The surface to be bound on this DUF1330 domain-containing protein, from a Gammaproteobacteria bacterium, poses a problem of mixed chemistry. Arginines and lysines lie among glutamates and small nonpolar side chains, mostly on helices. A binder has to cover the greasy parts without burying charges that lack a partner.

Target sequence: MSILLVAIMQVKDGEKLAEYRKVVGPMVRARGGELVVKAKKQEDLKGISDDGDLLIFRFADEATFRSWWDSPEYAELIPLRDAGSSGVFTLYTE

The starting binder is an antibody Fv: VH: QVQLVQSGAEVKKTGSSVKVSCKASGYNFNDLVIHWVRQAPGQALEWMGHFNVFLSITKYNDKFKGRVTLTVDRSMSTAYMELSSLRSEDTAMYYCKTDVLRKEYWGQGTMVTVSS VL: DIVMTQSPDSLAVSLGERATINCKSSQSLYSSEDEADALTWYQQKPGQPPKLLIYWADSRASGVPDRFSGSGSGTDFTLTISSLQAEDVAVYYCQNFTEQSYTFGQGTKVEIK

Co-folded model of the target and the binder:
């Protein structure tokens, strides 16, 4: 079953976030992960959601997602991610 | 620390084949993408192809169409590059490389000399 | 295939002075997904494998001194060594790493004047 990682991210430090993305993009692609949506929030139609950029990545299955997400090399990037951005990451099954 | 160790130098005749090995250590081999790059004496670097070990997917430089075969042995954490139908122009230093966390790791190189 | 052309083929620079190497691609290297240009700079000393200096056109690799910087976008890129040191004598290569192409420039030899 395909796995969707849904991220809503706010920029805290644009240079650090750009550095993070330049490393993470190739990591995700090397495991077959695919950026399927990149969008900006337009407006809330009902309720209030966080502002930020919407990113959705698809992975073939949870094991593939975990091979990246739980990896030691991704863990080393978390301080850079959190210095460059804030936000919410949510996992969905398709 | 990631380390790539390649097989020793080879002297081959035109028309034969060569198979170069690249043994990886210090990292999970199944998470690597192994690239092969060659350099003829005094010449520029030339990308030959890569093997994505995680996905078991290869990509080749079209220049080498059908002459290059990339394989891996996961139990030995080793990648292989085989070049067939050798020509004198294939005389070069052959490198494997990979990258982990903003660092690149290169093998020491394997000199392949092709003579008639 | 994307053709990568470097200039000059060689240059001689006095110690402590600025060295500038240009790289031009036959097609844009910009990746909209990564919001960056898929260009890498390498340093190669005699008898050694290449060493990564800059990735994504302007991001310095780990352990690379800050006298090395990359700039440019699209089809035109520059590697700058702000204050040349003796250990910087080498051949420098640019490489695109678009998913369709991984071609290298022909190299630029940097020497002490």
């Amino acid at each position: 079953m395909s796995i969707l990682l849904v991220a809503i991210m706010q920029v805290k430090d644009g240079e650090k976030l750009a550095e993070y993305r330049k490393v993470v993009g190739p990591m995700v692609r090397a495991r077959g992960g695919e950026l399927v949506v990149k969008a900006k929030k337009q407006e809330d139609l009902k309720g209030i959601s966080d502002d930020g950029d919407l990113l959705i990545f698809r992975f073939a299955d949870e094991a593939t997602f975990r091979s990246w997400w739980d990896s030691p090399e991704y863990a080393e990037l978390i301080p850079l991610r959190d210095a460059g951005s804030s936000g919410v990451f949510t996992l969905y099954t398709e | 620390q990631v380390q790539l160790v390649q097989s020793g130098a080879e002297v081959k005749k035109t028309g034969s084949s060569v198979k170069v090995s690249c043994k990886a250590s210090g990292y999970n081999f199944n998470d690597l993408v192994i690239h092969w790059v060659r350099q003829a004496p005094g010449q520029a670097l030339e990308w030959m192809g890569h093997f994505n070990v995680f996905l078991s997917i290869t990509k080749y430089n079209d220049k080498f169409k059908g002459r290059v075969t990339l394989t891996v042995d996961r139990s030995m954490s080793t990648a292989y590059m085989e070049l067939s139908s050798l020509r004198s122009e294939d005389t070069a230093m052959y490198y494997c490389k990979t990258d982990v966390l903003r660092k690149e790791y290169w093998g020491q190189g394997t000199m392949v000399t092709v003579s008639s | 295939d994307i053709v990568m052309t470097q200039s000059p083929d060689s240059l001689a620079v006095s110690l402590g002075e600025r060295a500038t190497i240009n790289c031009k691609s036959s097609q844009s290297l910009y990746s909209s997904e990564d919001e960056a240009d898929a260009l890498t700079w390498y340093q190669q000393k005699p008898g050694q494998p290449p060493k990564l200096l800059i990735y994504w056109a302007d991001s310095r690799a780990s352990g690379v001194p800050d006298r090395f910087s990359g700039s440019g976008s699209g089809t035109d890129f520059t590697l700058t060594i702000s204050s040349l040191q003796a250990e910087d004598v080498a051949v420098y290569y640019c490489q695109n790493f678009t998913e369709q192409s991984y071609t290298f420039g022909q190299g630029t030899k940097v020497e002490i004047k």

Binder residues carry H: for the heavy chain or L: for the light chain, and target residues have no prefix. Numbering runs sequentially along each chain. All structures and outcomes here are computed predictions, untested by experiment. Each candidate is made from, and compared with, the incumbent, the best design up to that point.

## Tyrosines in both chains

Would you expect tyrosine in place of both H:Phe54 and L:Asp34 to help this binder engage the target?

No, it should hinder engagement severely. In the starting design, H:Phe54 rests against Arg31, Thr64 and Ser67, while L:Asp34 forms a salt bridge with Arg29. The candidate cannot be placed reliably, so its contacts are unknown. Removing the charge that faces Arg29 is a plausible cause, but either mutation could contribute. The starting design remains the incumbent.

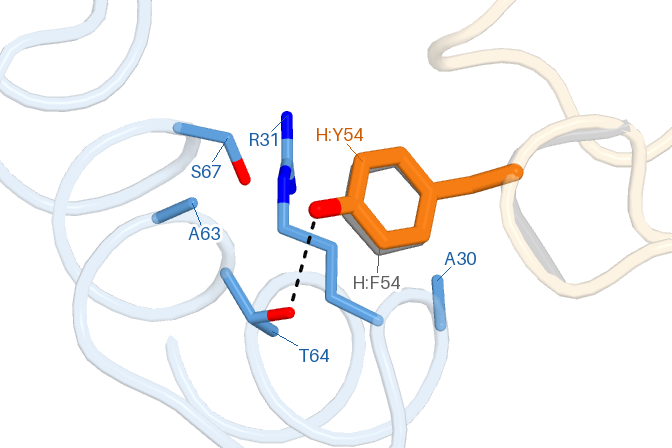
Tyrosine in place of H:Phe54 near Arg31, Thr64 and Ser67, with the old side chain gray, the new one orange and target residues blue. Dashes in these pictures mark polar contacts in a single prediction; a bond that most other predictions lack is treated as absent in the text.

## Along CDR-L1

Do glycine in place of L:Ser32, asparagine in place of L:Glu33 and lysine in place of L:Ala36 leave predicted affinity intact?

No, predicted affinity drops sharply. L:Ser32 makes a backbone hydrogen bond to Lys38, L:Glu33 pairs with Arg29 and leans on Leu35, and L:Ala36 grazes Lys22. No trustworthy complex emerges for the candidate. Removing an acid and adding a base probably suits this positive patch poorly, and the mutations are dropped.

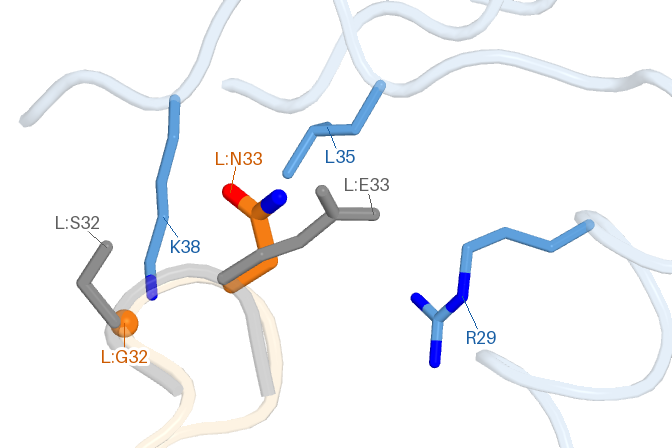
Asparagine in place of L:Glu33 and glycine in place of L:Ser32, overlaid on the incumbent's pose near Arg29, Leu35 and Lys38.

## Leucines in the heavy chain

Does leucine in place of both H:Tyr27 and H:Asn52 weaken or strengthen predicted binding?

Neither; the prediction is about steady. H:Tyr27 lies against Glu73 and hydrogen bonds to it, and H:Asn52 bonds to the backbone of Ala30. The leucines only brush those residues. H:Leu101 also leaves Glu76 and Leu77, while H:Asp31 settles against Arg31. The lost hydrogen bonds seem dispensable here, but with nothing gained overall, the incumbent stays.

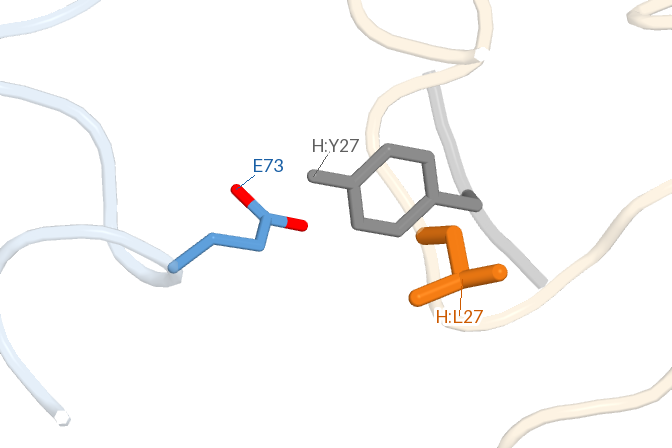
Leucine in place of H:Tyr27, beside Glu73.

## Glycine and arginine in the light chain

How does a candidate with glycine in place of L:Glu35 and arginine in place of L:Trp56 compare with the incumbent?

It probably underperforms by a wide margin. L:Glu35 forms salt bridges with Arg21 and Lys38, and L:Trp56 covers Lys22 and hydrogen bonds to its backbone. The candidate's position is too uncertain to show contacts. Glycine cannot pair with a charge, and arginine may repel Lys22, so both are suspects. Neither is kept.

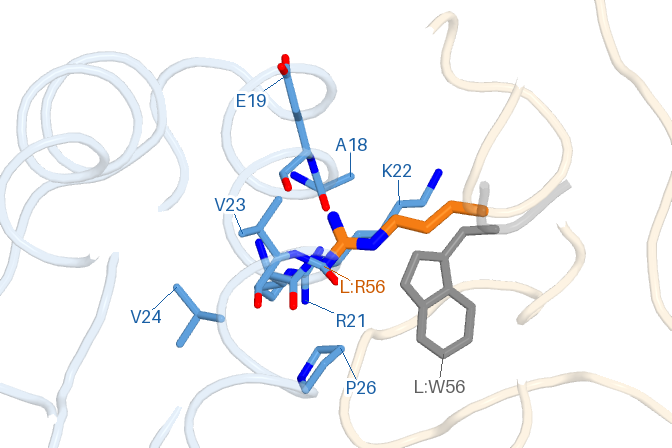
Arginine in place of L:Trp56, overlaid on the incumbent's pose near Arg21, Lys22, Val23 and Pro26.

## Added hydroxyls

If you tried tyrosine in place of H:Phe54 and serine in place of L:Ala36, what would you anticipate for binding?

A predicted decline, so the incumbent stands. H:Tyr54 keeps the phenylalanine's contacts with Arg31, Thr64 and Ser67 and adds a hydrogen bond to Thr64. L:Ser36 skims Lys22 as alanine does, and H:Leu101 loses Leu77. These contacts do not clearly explain the decline, though a hydroxyl can cost more to strip of water than its new bond repays. The setback is milder than when H:Tyr54 accompanies L:Tyr34, which adds to the case that L:Asp34 matters.

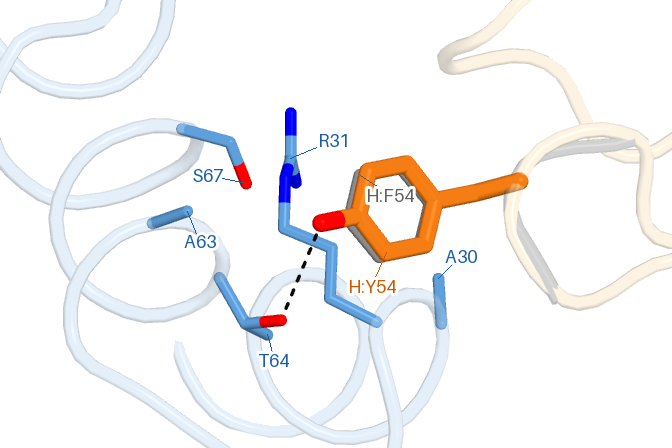
Tyrosine in place of H:Phe54, with Arg31, Thr64 and Ser67.

## CDR-H2 and a light-chain serine

What is the binding outcome of valine in place of H:Phe54, tyrosine in place of H:Leu55 and serine in place of L:Glu35?

Predicted binding is heavily impaired. In the incumbent, H:Phe54 and H:Leu55 both meet Arg31, the leucine also touches Gly32, and L:Glu35 pairs with Arg21 and Lys38. The candidate has no dependable placement and is set aside. It reshapes a nonpolar contact and removes a charge at once, so the causes cannot be separated.

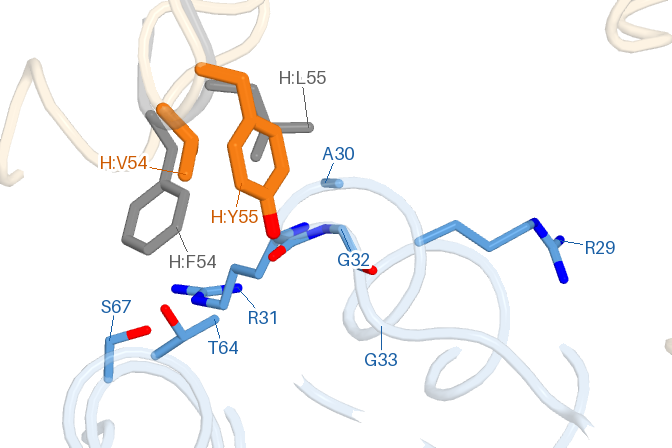
Tyrosine in place of H:Leu55 and valine in place of H:Phe54, overlaid on the incumbent's pose near Arg31, Gly32, Thr64 and Ser67.

## Heavy-chain charges

Would you expect threonine in place of H:Asp31 and leucine in place of H:Arg102 to help engagement?

Yes, it should help, and this candidate becomes the incumbent. H:Asp31 forms a salt bridge with Arg31 but sits near the like-charged Glu73, whereas threonine simply rests against Arg31. H:Arg102 pairs with Glu19 and touches Val23, and leucine retains only the Val23 contact. H:Leu55 also parts from Arg31. Relief of repulsion and a greasier partner for Val23 may outweigh the lost salt bridges, though neither mutation is tested alone.

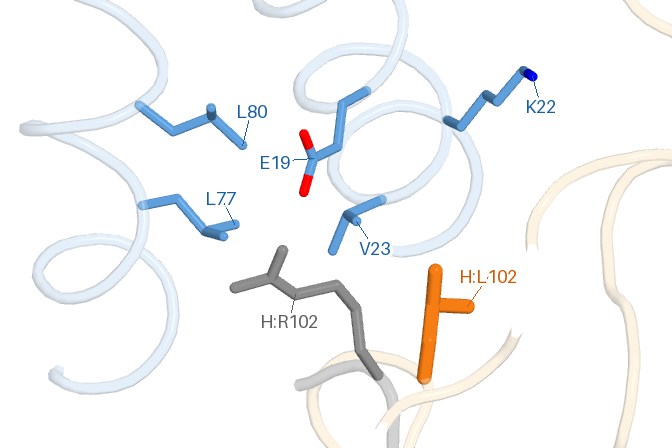
Leucine in place of H:Arg102, with Glu19, Lys22, Val23 and Leu77.

## Glycine and threonine in CDR-L1

Do glycine in place of L:Ser32 and threonine in place of L:Glu33 leave predicted affinity intact?

No, predicted affinity drops, and the incumbent is retained. L:Thr33 still reaches Leu35 but cannot replace the glutamate's salt bridge with Arg29. L:Gly32 loses the backbone hydrogen bond to Lys38, perhaps because glycine loosens the loop. Both losses may count, and the nonpolar contact is apparently not enough.

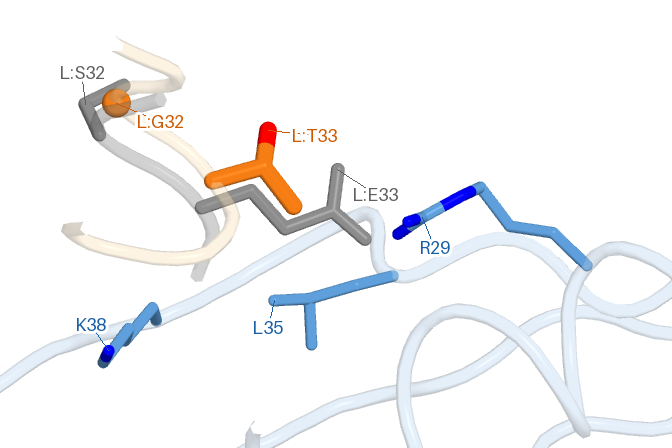
Threonine in place of L:Glu33 and glycine in place of L:Ser32, near Arg29, Leu35 and Lys38.

## Across CDR-H1 and CDR-H2

Do phenylalanine in place of both H:Tyr27 and H:Leu55, and threonine in place of H:Val33, weaken or strengthen predicted binding?

They weaken it greatly in the prediction. The incumbent has H:Tyr27 bonded to Glu73, H:Val33 just reaching Ala30, and H:Leu55 against Gly32. No credible arrangement is found for the candidate, which is discarded. Since H:Leu27 is tolerated earlier, the missing tyrosine hydroxyl is an unlikely sole cause. Crowding at Gly32 or added polarity beside Ala30 seems more plausible.

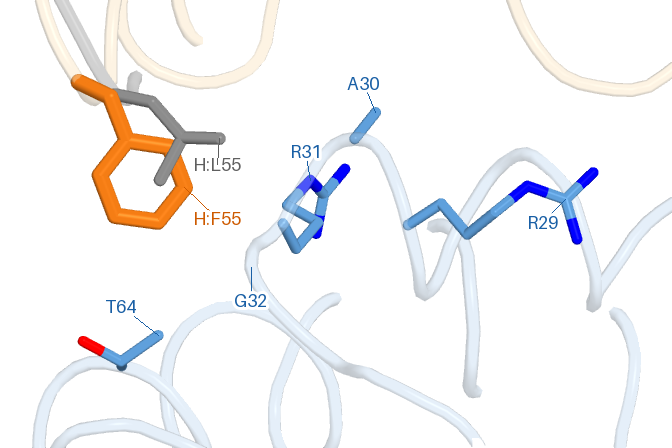
Phenylalanine in place of H:Leu55, near Ala30, Arg31 and Gly32.

## CDR-H1 and CDR-H3

How do isoleucine in place of H:Val33, tryptophan in place of H:Leu102 and histidine in place of H:Lys103 fare against the incumbent?

This candidate probably outperforms it, and so takes over. H:Ile33 sits firmly against Ala30, which valine scarcely reaches. H:Trp102 keeps the leucine's contact with Val23 and adds a hydrogen bond to the backbone of Lys22, as its ring NH allows. H:Leu101 gains Val23 and loses Leu77. Neither lysine nor histidine at H:103 makes a lasting contact. Fuller coverage of the helix is a likely explanation, but the credit belongs to the set.

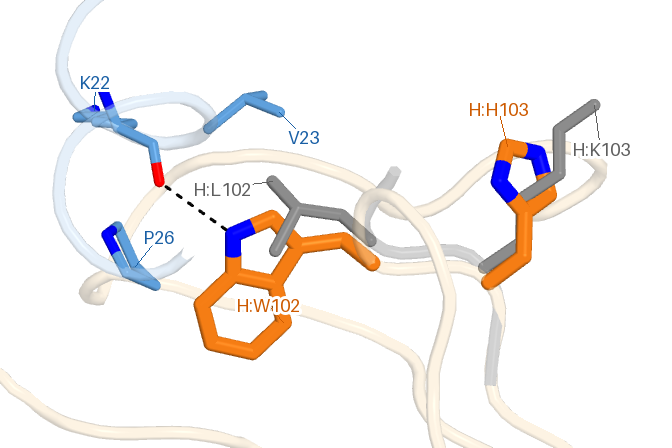
Tryptophan in place of H:Leu102 and histidine in place of H:Lys103, with Lys22, Val23 and Pro26.

## Alanine and aspartate

If you tried alanine in place of H:Thr58 and aspartate in place of L:Ser32, what would you anticipate?

Essentially no change in predicted binding, so neither is adopted here. Position H:58 has no steady contact before or after. L:Asp32 preserves the serine's hydrogen bond to Lys38. That bond uses the backbone, which may explain why this side-chain swap is tolerated.

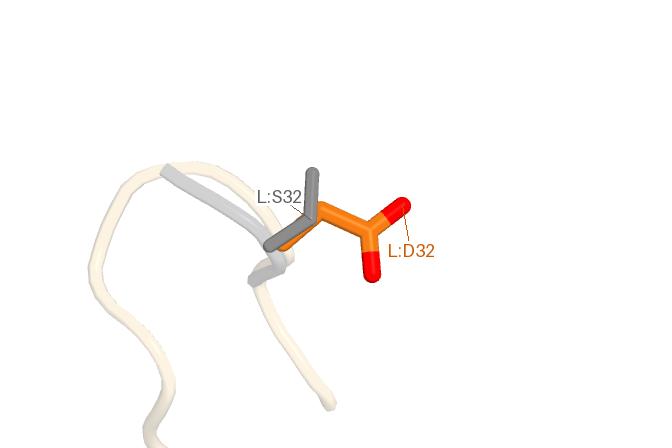
Aspartate in place of L:Ser32, with no target residue near enough to be drawn.

## Within CDR-H2

What is the binding outcome of proline in place of H:Asn52 and aspartate in place of H:Ser56?

Predicted binding is badly impaired, and the incumbent holds. Proline gives up the asparagine's hydrogen bond to the Ala30 backbone, and position H:56 stays out of regular contact. H:Leu55 leaves Gly32, while H:Phe54 gains Thr64. H:Leu52 gives up the same bond in a candidate that holds steady, so a distorted loop or the added charge is the likelier cause.

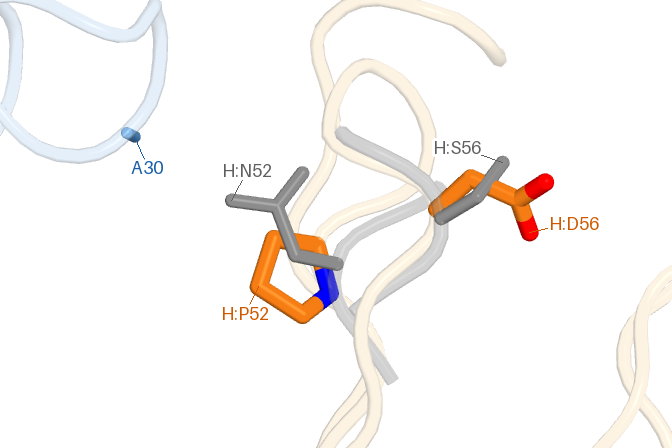
Proline in place of H:Asn52 and aspartate in place of H:Ser56, near Ala30.

## Alanine and isoleucine

Would you expect alanine in place of H:Thr58 and isoleucine in place of H:Val100 to help engagement?

Yes, it should help, and both pass into the new incumbent. H:Ala58 makes no lasting contact, and H:Ile100 only grazes Glu73, just as valine does. Elsewhere, L:Glu35 nestles against Arg21. The earlier neutral result involving H:Ala58 hints that isoleucine is responsible, but the contacts neither establish this nor explain the gain well.

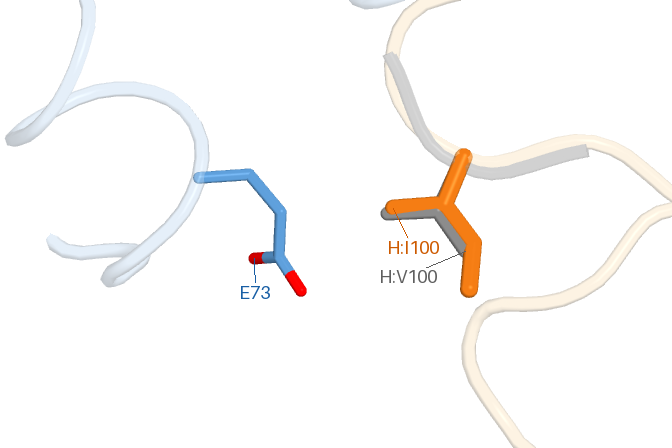
Isoleucine in place of H:Val100, beside Glu73.

## Methionine and tyrosine

Do methionine in place of H:Leu55 and tyrosine in place of L:Glu35 leave predicted affinity intact?

No, predicted affinity falls steeply, and the candidate is rejected. H:Leu55 fits against Gly32, while L:Glu35 lies against Arg21 and Lys38 and pairs with their charges. The candidate yields no reliable complex. Tyrosine, like glycine and serine before it, lacks the negative charge this spot seems to need, although methionine may also contribute.

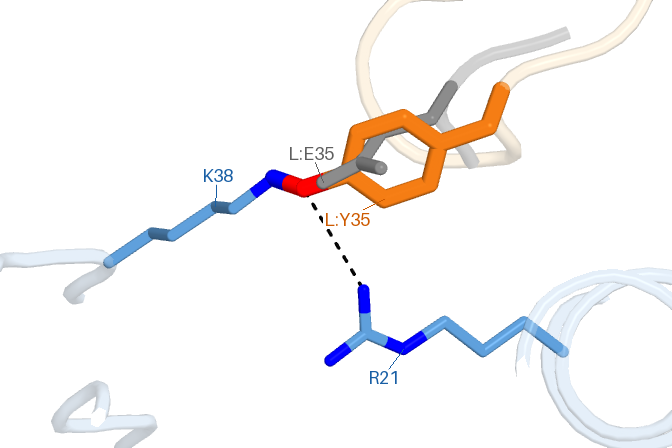
Tyrosine in place of L:Glu35, with Arg21 and Lys38.

## Tyrosines in CDR-H2 and CDR-L1

Does tyrosine in place of both H:Leu55 and L:Asp34 weaken or strengthen predicted binding?

It weakens predicted binding markedly, leaving the incumbent unchanged. H:Leu55 touches Gly32 and L:Asp34 pairs with Arg29, but the candidate's contacts cannot be determined. Each tyrosine has appeared in another much poorer candidate, so poor fit and lost charge both remain possible.

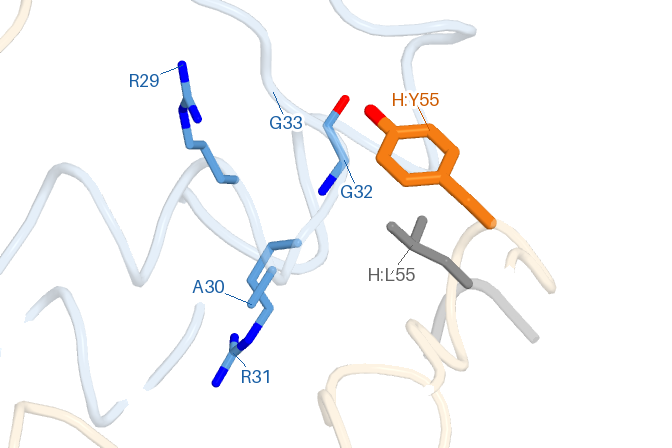
Tyrosine in place of H:Leu55, near Arg29, Ala30, Arg31 and Gly32.

## What this target wants

The best design carries H:Thr31, H:Ile33, H:Ala58, H:Ile100, H:Trp102 and H:His103, with the light chain unchanged. Its interface is modelled with confidence, and it is predicted to bind far better than the start.

Its sequence: VH: QVQLVQSGAEVKKTGSSVKVSCKASGYNFNTLIIHWVRQAPGQALEWMGHFNVFLSIAKYNDKFKGRVTLTVDRSMSTAYMELSSLRSEDTAMYYCKTDILWHEYWGQGTMVTVSS VL: DIVMTQSPDSLAVSLGERATINCKSSQSLYSSEDEADALTWYQQKPGQPPKLLIYWADSRASGVPDRFSGSGSGTDFTLTISSLQAEDVAVYYCQNFTEQSYTFGQGTKVEIK

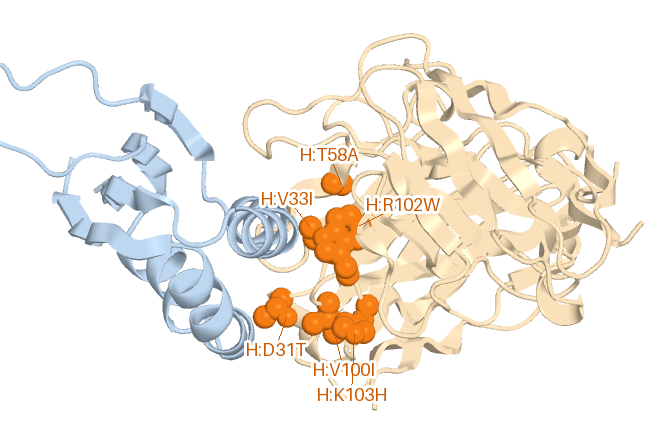
The whole final complex, with the target pale blue, the binder pale orange and side chains that differ from the start as orange spheres.

The predictions favor an acidic light chain facing the target's basic residues. L:Glu33, L:Asp34 and L:Glu99 pair with Arg29, L:Glu35 with Arg21 and Lys38, and L:Asp58 with Lys22. L:Trp56 covers Lys22 and Pro26, and the backbone of L:Ser32 holds Lys38.

On the heavy chain, they favor uncharged, mostly nonpolar contacts: H:Leu101 and H:Trp102 on Val23, H:Ile33 on Ala30, H:Thr31 and H:Phe54 on Arg31, and H:Leu55 on Gly32. The hydrogen bonds from H:Tyr27 and H:Asn52 appear more negotiable.

The changes to avoid, by these predictions, are removing the acids at L:33 to L:35, adding positive charge near Lys22, replacing H:Leu55 or H:Phe54, and putting glycine at L:32 or proline at H:52. Each warning rests on combined mutations, so none is established for a single residue.